Client: The target is a DUF1542 domain-containing protein from Fructobacillus fructosus, possibly just one domain of it, and the site is a helical stretch of its surface.

The target sequence is: MDADHKPGTSTDGQKTTQKGNVDAEAKKVSDAIKADTTLTTDEKNAQLAKVEADRIKANQNIDNAADADAINAAEANGKVAIDADHVPGTPTDDYKKTKRVTSMMRPRRCRTPLRRTIR

My starting design, a 92-residue minibinder, is: SREERRRRVREAKRFFEENGLDFEEAFRRAMNADGDVDAIAEIAAEQRAELGRRRPGDVDDEVQREAMELFLYAVLVVGEALGSDEFAALLQ

In silico complex, binder last:
């Protein structure tokens, strides 16, 4: 038996507010990535894409949440993921290994010009 | 809604094609990543970088960001919500 004092009634306003909080966190982190002079252009593009992906997923999780506690958890988890996407000054071997493996796994796109519009 | 999802995919496709990007190929690759958010984000980052290369001086950061956002929404929200039939209809 819990003293549950926060029933999930009428959560539409909470979802709107907490998606706004997620969006604000994503903007803050994206601005930090853009301003980070320790990152290469490729690293910035990768990190900005991760922030945007995590923002979108977090807002979807908020929209799908069934009650106030689930909304709070979705916001908190989303912010944690977004905050982790900015990795300042990362010349690490792990990042380079992952990027190198990805390049090896994707030579197929270099075989043919992919600029043709598919009609 | 289903109507909104279709609109967002068509918007993303139009934006890509107006900027010389191949939306169908990128979307198909991203959907084949089976919800791997890191892999999908990497594809989006490639599109952002490609856009900057194709239109130096004509494309600013806001256009690159919009292309990435439109693509990621199409994949992560619309693609995840679609059944196989709706996905096929949007691309074929």
């Amino acid at each position: 038996m819990d003293a549950d004092h926060k029933p999930g009634t009428s959560t539409d306003g909470q979802k709107t507010t907490q998606k706004g909080n997620v969006d604000a966190e994503a903007k803050k982190v994206s601005d930090a990535i853009k301003a980070d002079t320790t990152l290469t252009t490729d690293e910035k593009n990768a990190q900005l894409a991760k922030v945007e992906a995590d923002r979108i997923k977090a807002n979807q999780n908020i929209d799908n949440a069934a009650d106030a506690d689930a909304i709070n958890a979705a916001e908190a988890n989303g912010k944690v993921a977004i905050d982790a996407d900015h990795v300042p000054g990362t010349p690490t071997d792990d990042y380079k290994k992952t990027k190198r493996v990805t390049s090896m796994m994707r030579p197929r796109r270099c075989r043919t010009p992919l600029r043709r519009t598919i009609r | 809604s289903r109507e909104e999802r279709r609109r967002r995919v068509r918007e993303a496709k139009r934006f890509f094609e107006e900027n010389g990007l191949d939306f169908e190929e990128a979307f198909r690759r991203a959907m084949n990543a089976d919800g791997d958010v890191d892999a999908i984000a990497e594809i989006a980052a490639e599109q952002r970088a490609e856009l900057g290369r194709r239109r130096p001086g004509d494309v600013d950061d806001e256009v690159q960001r919009e292309a990435m956002e439109l693509f990621l929404y199409a994949v992560l929200v619309v693609g995840e919500a679609l059944g196989s039939d709706e996905f096929a209809a949007l691309l074929q």

What does the site offer?

Consultant: Target Ala46, Leu48, Ala49, Ala53 and Ile56 form a nonpolar strip, bordered by Lys34, Asp42, Asn45, Lys50, Glu52, Asp54, Lys57 and Gln60. The binder faces it with its third and fourth helices. Every structure and change in binding we discuss is a computational prediction, not an observation.

Client: The first trial is E69K. Binder Glu69, on the fourth helix, forms a salt bridge with target Arg55 but also lies against the like-charged Glu52. What does reversing the charge do?

Consultant: Predicted binding is essentially unchanged, so the starting design remains the current lead. Lys69 rests against target Glu52 and the bridge is gone, while the binder shifts and its Leu76 gains a backbone hydrogen bond to target Gln60. Removing a repulsion and losing an attraction may roughly cancel.

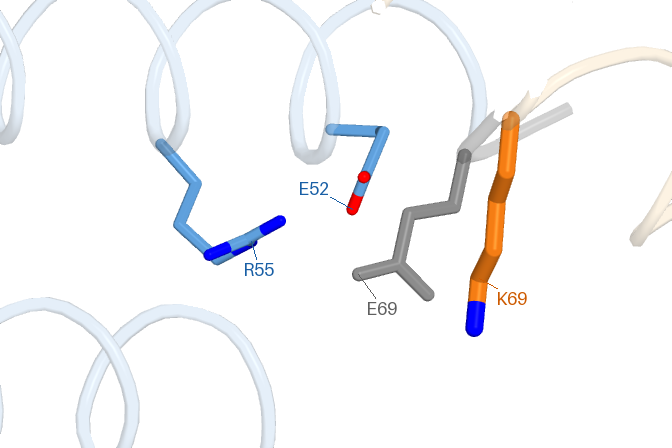
E69K is shown beside target Glu52 and Arg55, with the old side chain gray, the new one orange and target residues blue. Here and below, any dashes link polar atoms that lie close in one sampled model; a bond that most other predictions lack is treated as absent in the text.

Client: What about A49S/R65Q? Binder Ala49, on the third helix, only grazes target Asn45, and binder Arg65, on the fourth, has no lasting contact.

Consultant: This scores far above the start and becomes the current lead. Ser49 hydrogen-bonds to target Asn45, and Gln65 brushes target Lys34. Binder Met68 now reaches target Glu52, binder Leu76 makes the backbone bond to target Gln60, and binder Glu69 loses its salt bridge. A small hydroxyl pairing with an amide is a plausible source of the gain, but neither replacement is tried alone.

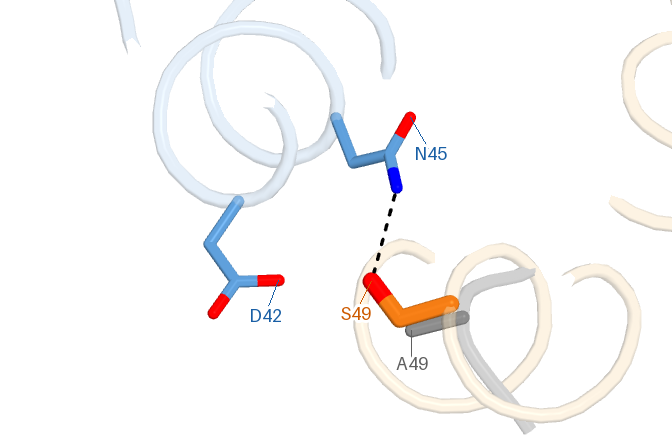
A49S is shown with target Asp42 and Asn45.

Client: Q64R changes a fourth-helix glutamine that has no regular partner on the target. How does it fare?

Consultant: Predicted affinity is lower, so Gln64 stays. The arginine finds no partner either, and binder Met68 loses its contact with target Glu52. The effect may be indirect, since contacts at position 64 do not explain it.

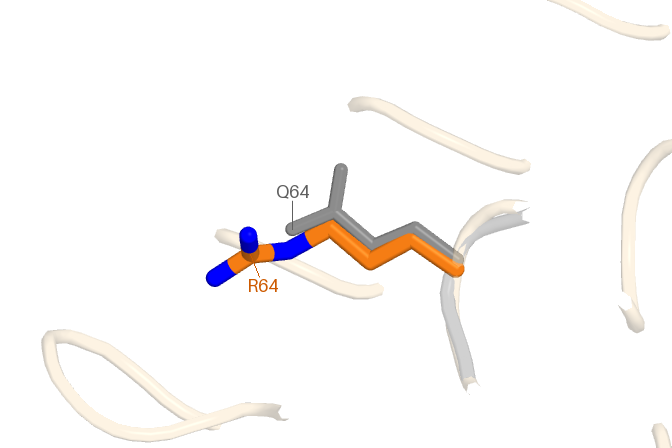
Q64R is shown with the old binder laid onto the new pose and no target residue near enough to draw.

Client: And L72M? Binder Leu72, on the fourth helix, sits against target Glu52 and Ala53.

Consultant: It scores below the current lead and is dropped. Methionine touches the same residues, so the contacts leave the difference unexplained. Perhaps branched leucine fits this surface better, or gives up less freedom on binding than a flexible methionine.

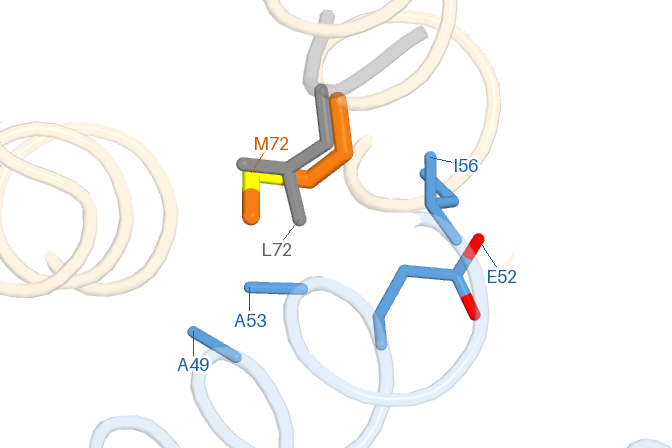
L72M is shown among target Ala49, Glu52, Ala53 and Ile56.

Client: In V77T, the old valine, also on the fourth helix, lightly touches target Ile56 and Gln60. What happens?

Consultant: The two designs score about level, and Val77 is retained. Threonine makes the same glancing contacts, while binder Leu72 picks up target Ala49. Threonine has nearly the shape of valine, and its hydroxyl probably costs little at the rim of the interface.

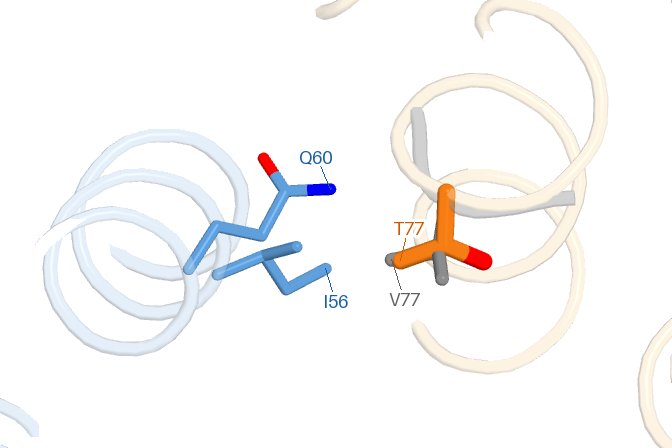
V77T is shown near target Ile56 and Gln60.

Client: S49E replaces the binder serine that hydrogen-bonds to target Asn45. What is the prediction?

Consultant: Predicted binding is greatly reduced, so the serine stays. Glu49 still lies against target Asn45, but without the hydrogen bond, and its carboxylate comes close to target Asp42. The lost bond and the repulsion between acids probably both contribute.

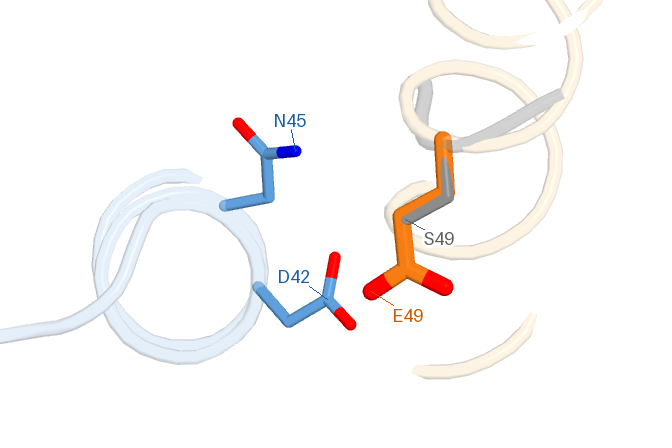
S49E is shown with target Asp42 and Asn45, the old binder laid onto the new pose.

Client: S49T/Q64S changes that same serine, the partner of target Asn45, along with binder Gln64, which has no stable contact. How does it compare?

Consultant: The pair scores below the current lead, and neither is kept. Thr49 preserves the hydrogen bond and Ser64 stays off the target, so the contacts offer no explanation. Threonine's branching is less favorable in a helix, and serine supports a helix less well than glutamine, so either replacement could be responsible.

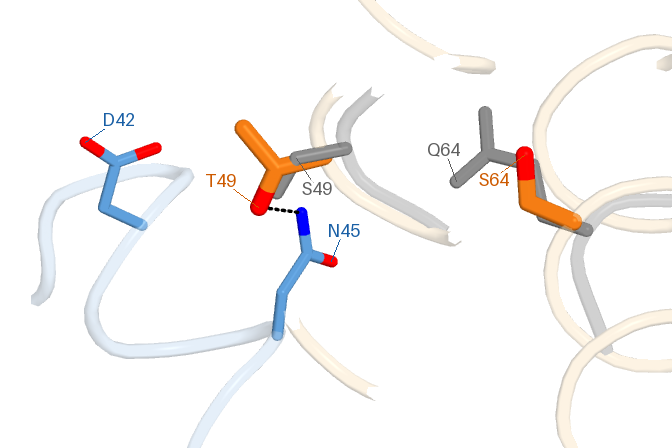
S49T/Q64S is shown with target Asp42 and Asn45.

Client: Next is M68E/L76E, both on the fourth helix. Binder Met68 covers target Leu48, Ala49 and Glu52. Binder Leu76 covers target Ala53 and Ile56 and has the backbone bond to Gln60.

Consultant: Predicted affinity is far lower, and the variant is set aside. It has no reliable placement on the target, so its contacts cannot be described. Putting carboxylates against a nonpolar strip would strip them of water with little in return, a likely cause, though this trial cannot apportion the loss.

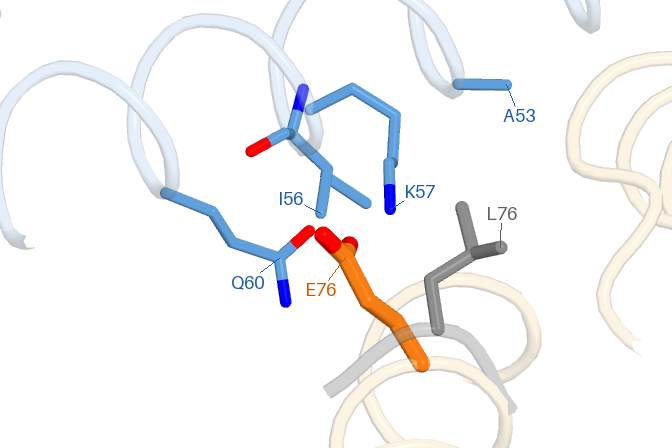
L76E is shown by target Ala53, Ile56, Lys57 and Gln60, the variant laid onto the earlier design's pose.

Client: What of R48Y/M68D? Binder Arg48, on the third helix, leans on target Asn45 and hydrogen-bonds to it, near the like-charged Lys34. Binder Met68 lies across target Leu48, Ala49 and Glu52.

Consultant: It scores far below the current lead, which stands. Tyr48 touches target Asn45 without the hydrogen bond, and Asp68 reaches only target Ala49. The binder shifts, losing the bond from its Ser49 to target Asn45 and the salt bridge from its Asp61 to target Lys34. Disrupted polar contacts and an acid on the nonpolar strip may both be to blame.

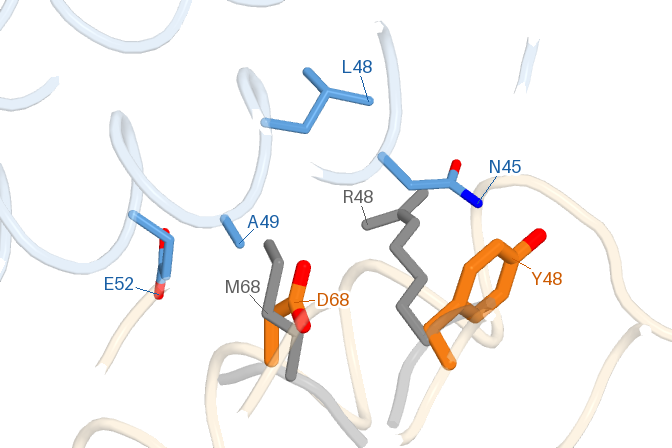
R48Y/M68D is shown with target Asn45, Leu48, Ala49 and Glu52, the old binder laid onto the new pose.

Client: R48S/L72N replaces the arginine bonded to target Asn45 and the leucine resting on target Glu52 and Ala53. What follows?

Consultant: Predicted binding is sharply reduced, and both are discarded. No dependable bound arrangement emerges. Serine may be too short to do the arginine's job, and asparagine too polar for the leucine's, but their effects cannot be separated.

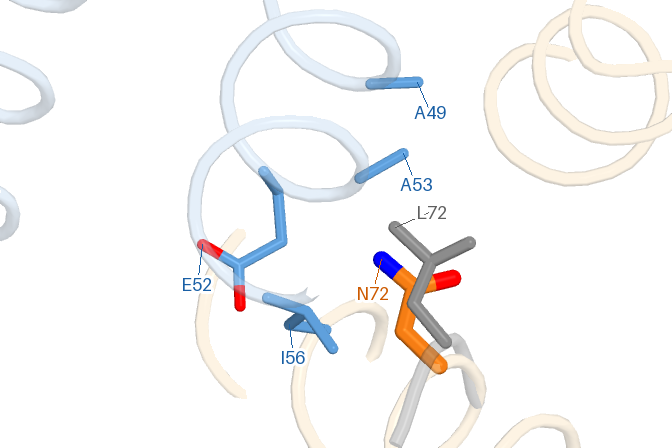
L72N is shown by target Ala49, Glu52, Ala53 and Ile56, the variant laid onto the earlier design's pose.

Client: D60S is in a binder loop, where Asp60 makes no persistent contact with the target. How does it do?

Consultant: Predicted affinity is higher, and this becomes the current lead, with Ser60 joining Ser49 and Gln65. The serine has no persistent contact either, so the interface does not account for the gain. A change in the loop's preferred shape or in the binder's overall charge is possible.

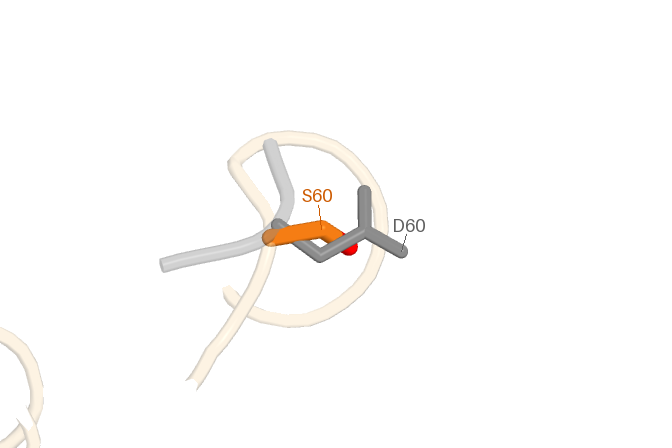
D60S is shown with no target residue close enough to draw.

Client: D38H/A45M is on the third helix. Binder Asp38 skims target Lys50, and binder Ala45 sits against target Ala46. What is the outcome?

Consultant: The variant scores far below the current lead and is not kept. His38 meets target Lys50 and hydrogen-bonds to target Asp54 and Asp85, while Met45 covers target Ala46 and Ala49. But the binder moves: its Arg48 no longer nestles against target Asn45, and its Ser49 loses the hydrogen bonds it makes in the current lead to target Asp42 and Asn45. The added bulk may push the helix out of place, trading useful contacts for less useful ones.

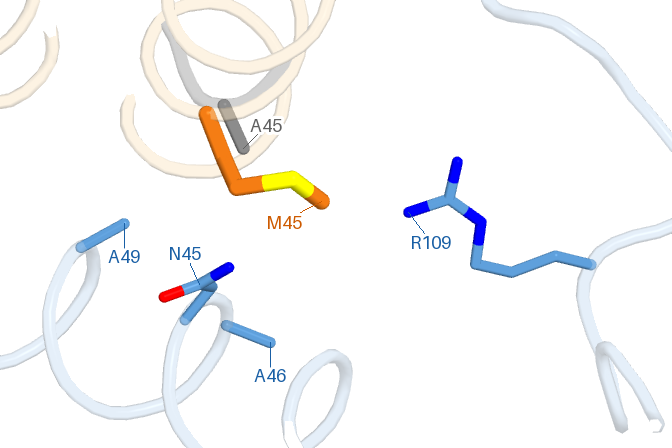
A45M is shown with target Asn45, Ala46, Ala49 and Arg109, the old binder laid onto the new pose.

Client: How about L76D? That leucine contacts target Ala53 and Ile56, with the backbone bond to target Gln60.

Consultant: Predicted affinity is much lower, so Leu76 remains. The variant cannot be placed on the target with any certainty. This time the loss belongs to position 76 alone, probably because a short, charged aspartate cannot cover a nonpolar patch as leucine does.

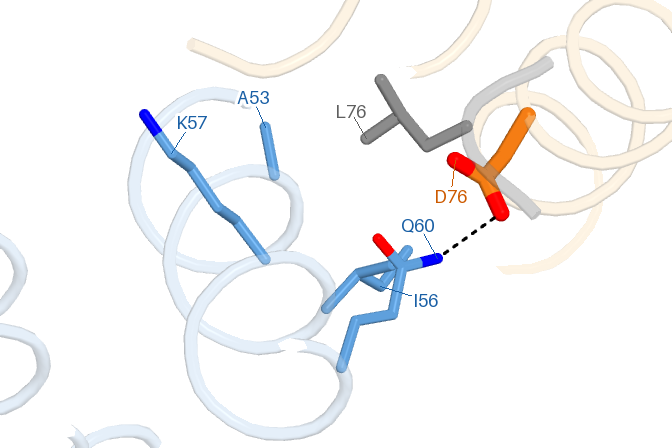
L76D is shown with target Ala53, Ile56, Lys57 and Gln60.

Client: In R48F/Y73K, binder Arg48 starts out touching and hydrogen-bonding to target Asn45, while binder Tyr73, on the fourth helix, just reaches target Ile56. Where does this land?

Consultant: It scores far below the current lead, and neither is carried forward. Phe48 hardly meets target Asn45, and Lys73 lies on target Ile56 near the like-charged Arg55. Binder Ala45 gains contact with target Asn45, and binder Glu69 regains its bridge to target Arg55. The missing hydrogen bond, the new repulsion or both may outweigh those gains.

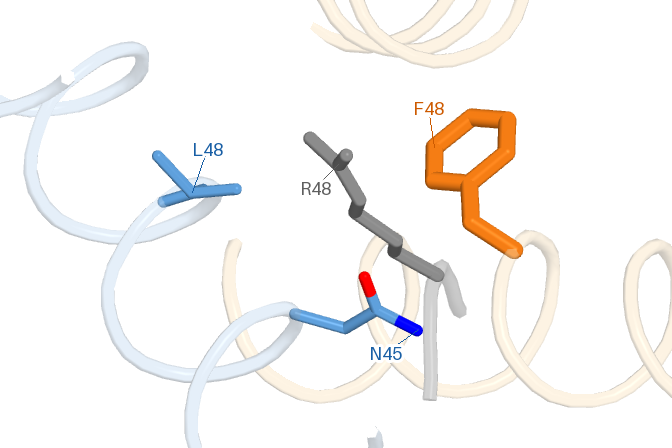
R48F is shown beside target Asn45 and Leu48.

Client: M68F/E69N changes neighbors. Binder Met68 contacts target Leu48, Ala49 and Glu52, and binder Glu69 lies against that same acidic Glu52. What is predicted?

Consultant: Predicted binding is improved, and both enter the current lead. Phe68 has no consistent target contact, while Asn69 stays against target Glu52 without the charge. Binder Gln65 now settles on target Leu48, and binder Asp38 comes near the like-charged target Asp54. Relief of repulsion at position 69 may help, but E69K also removes that acid with no gain, so the explanation is incomplete and neither replacement can take the credit alone.

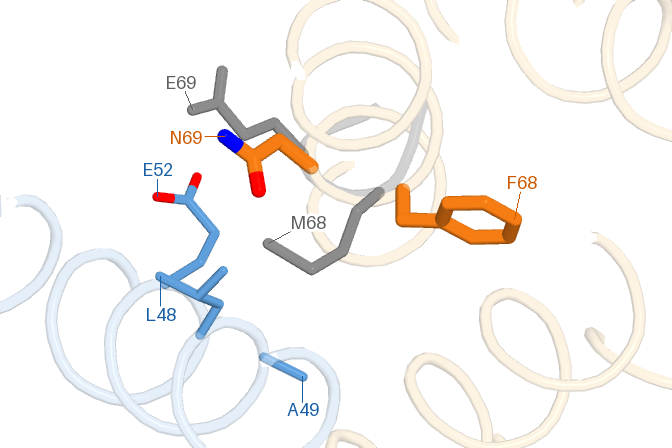
M68F/E69N is shown with target Leu48, Ala49 and Glu52.

Client: And V37F/A41R, on the third helix? Binder Val37 touches target Ala53 and Lys57, and binder Ala41 touches target Ala49 and Lys50.

Consultant: Predicted binding is heavily reduced, leaving the current lead in place. The prediction does not settle on a trustworthy complex. Large side chains probably lack room where the helices approach closely, and Arg41 could also be repelled by target Lys50.

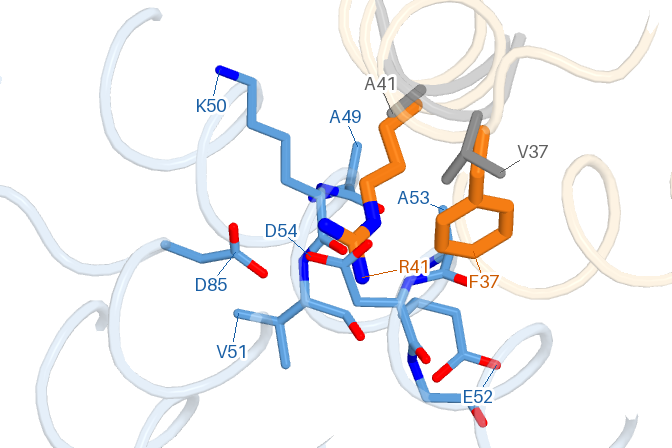
V37F/A41R is shown by target Ala49, Lys50, Ala53 and Asp54, the variant laid onto the earlier design's pose.

Client: Which design is best overall?

Consultant: The one carrying A49S/D60S/R65Q/M68F/E69N. It scores far above the start, and its interface is predicted with confidence.

Its sequence is: SREERRRRVREAKRFFEENGLDFEEAFRRAMNADGDVDAIAEIAAEQRSELGRRRPGDVSDEVQQEAFNLFLYAVLVVGEALGSDEFAALLQ

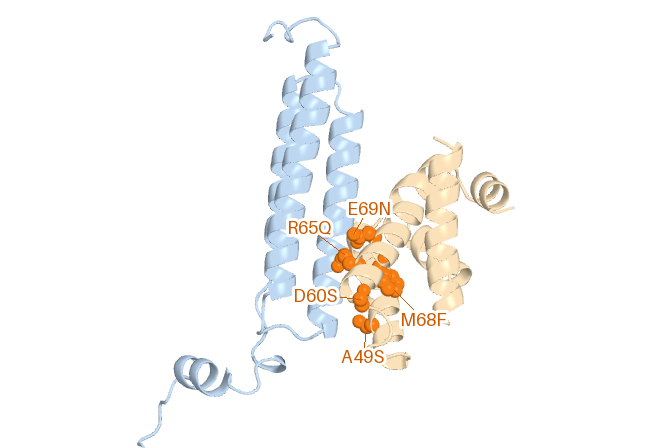
The whole final complex is shown with the target pale blue, the binder pale orange and side chains that differ from the start as orange spheres.

Client: So what does this target want from a binder?

Consultant: The predictions favor close nonpolar cover of its alanine-rich strip. On the binder's fourth helix, that means Leu72 against target Ala49 and Glu52, and Leu76 against target Ala53 and Ile56, with a backbone bond to Gln60. On the third helix, they favor compact Val37, Ala41 and Ala45, although the evidence there comes from paired replacements.

At the polar end, they favor hydrogen-bond donors: binder Arg48 for target Asn45, and binder Ser49 for target Asp42 and Asn45. The best design also puts neutral Gln65 and Asn69 against target Leu48 and Glu52, respectively. Its Ser60 helps without a steady contact, and its Phe68 is supported only together with Asn69.

The predictions argue most directly against an acid at binder position 49 or 76, and less strongly against methionine at 72 or arginine at 64. Paired trials also caution against giving up Arg48, placing an acid at 68, or crowding the third helix, even when the larger side chains add contacts.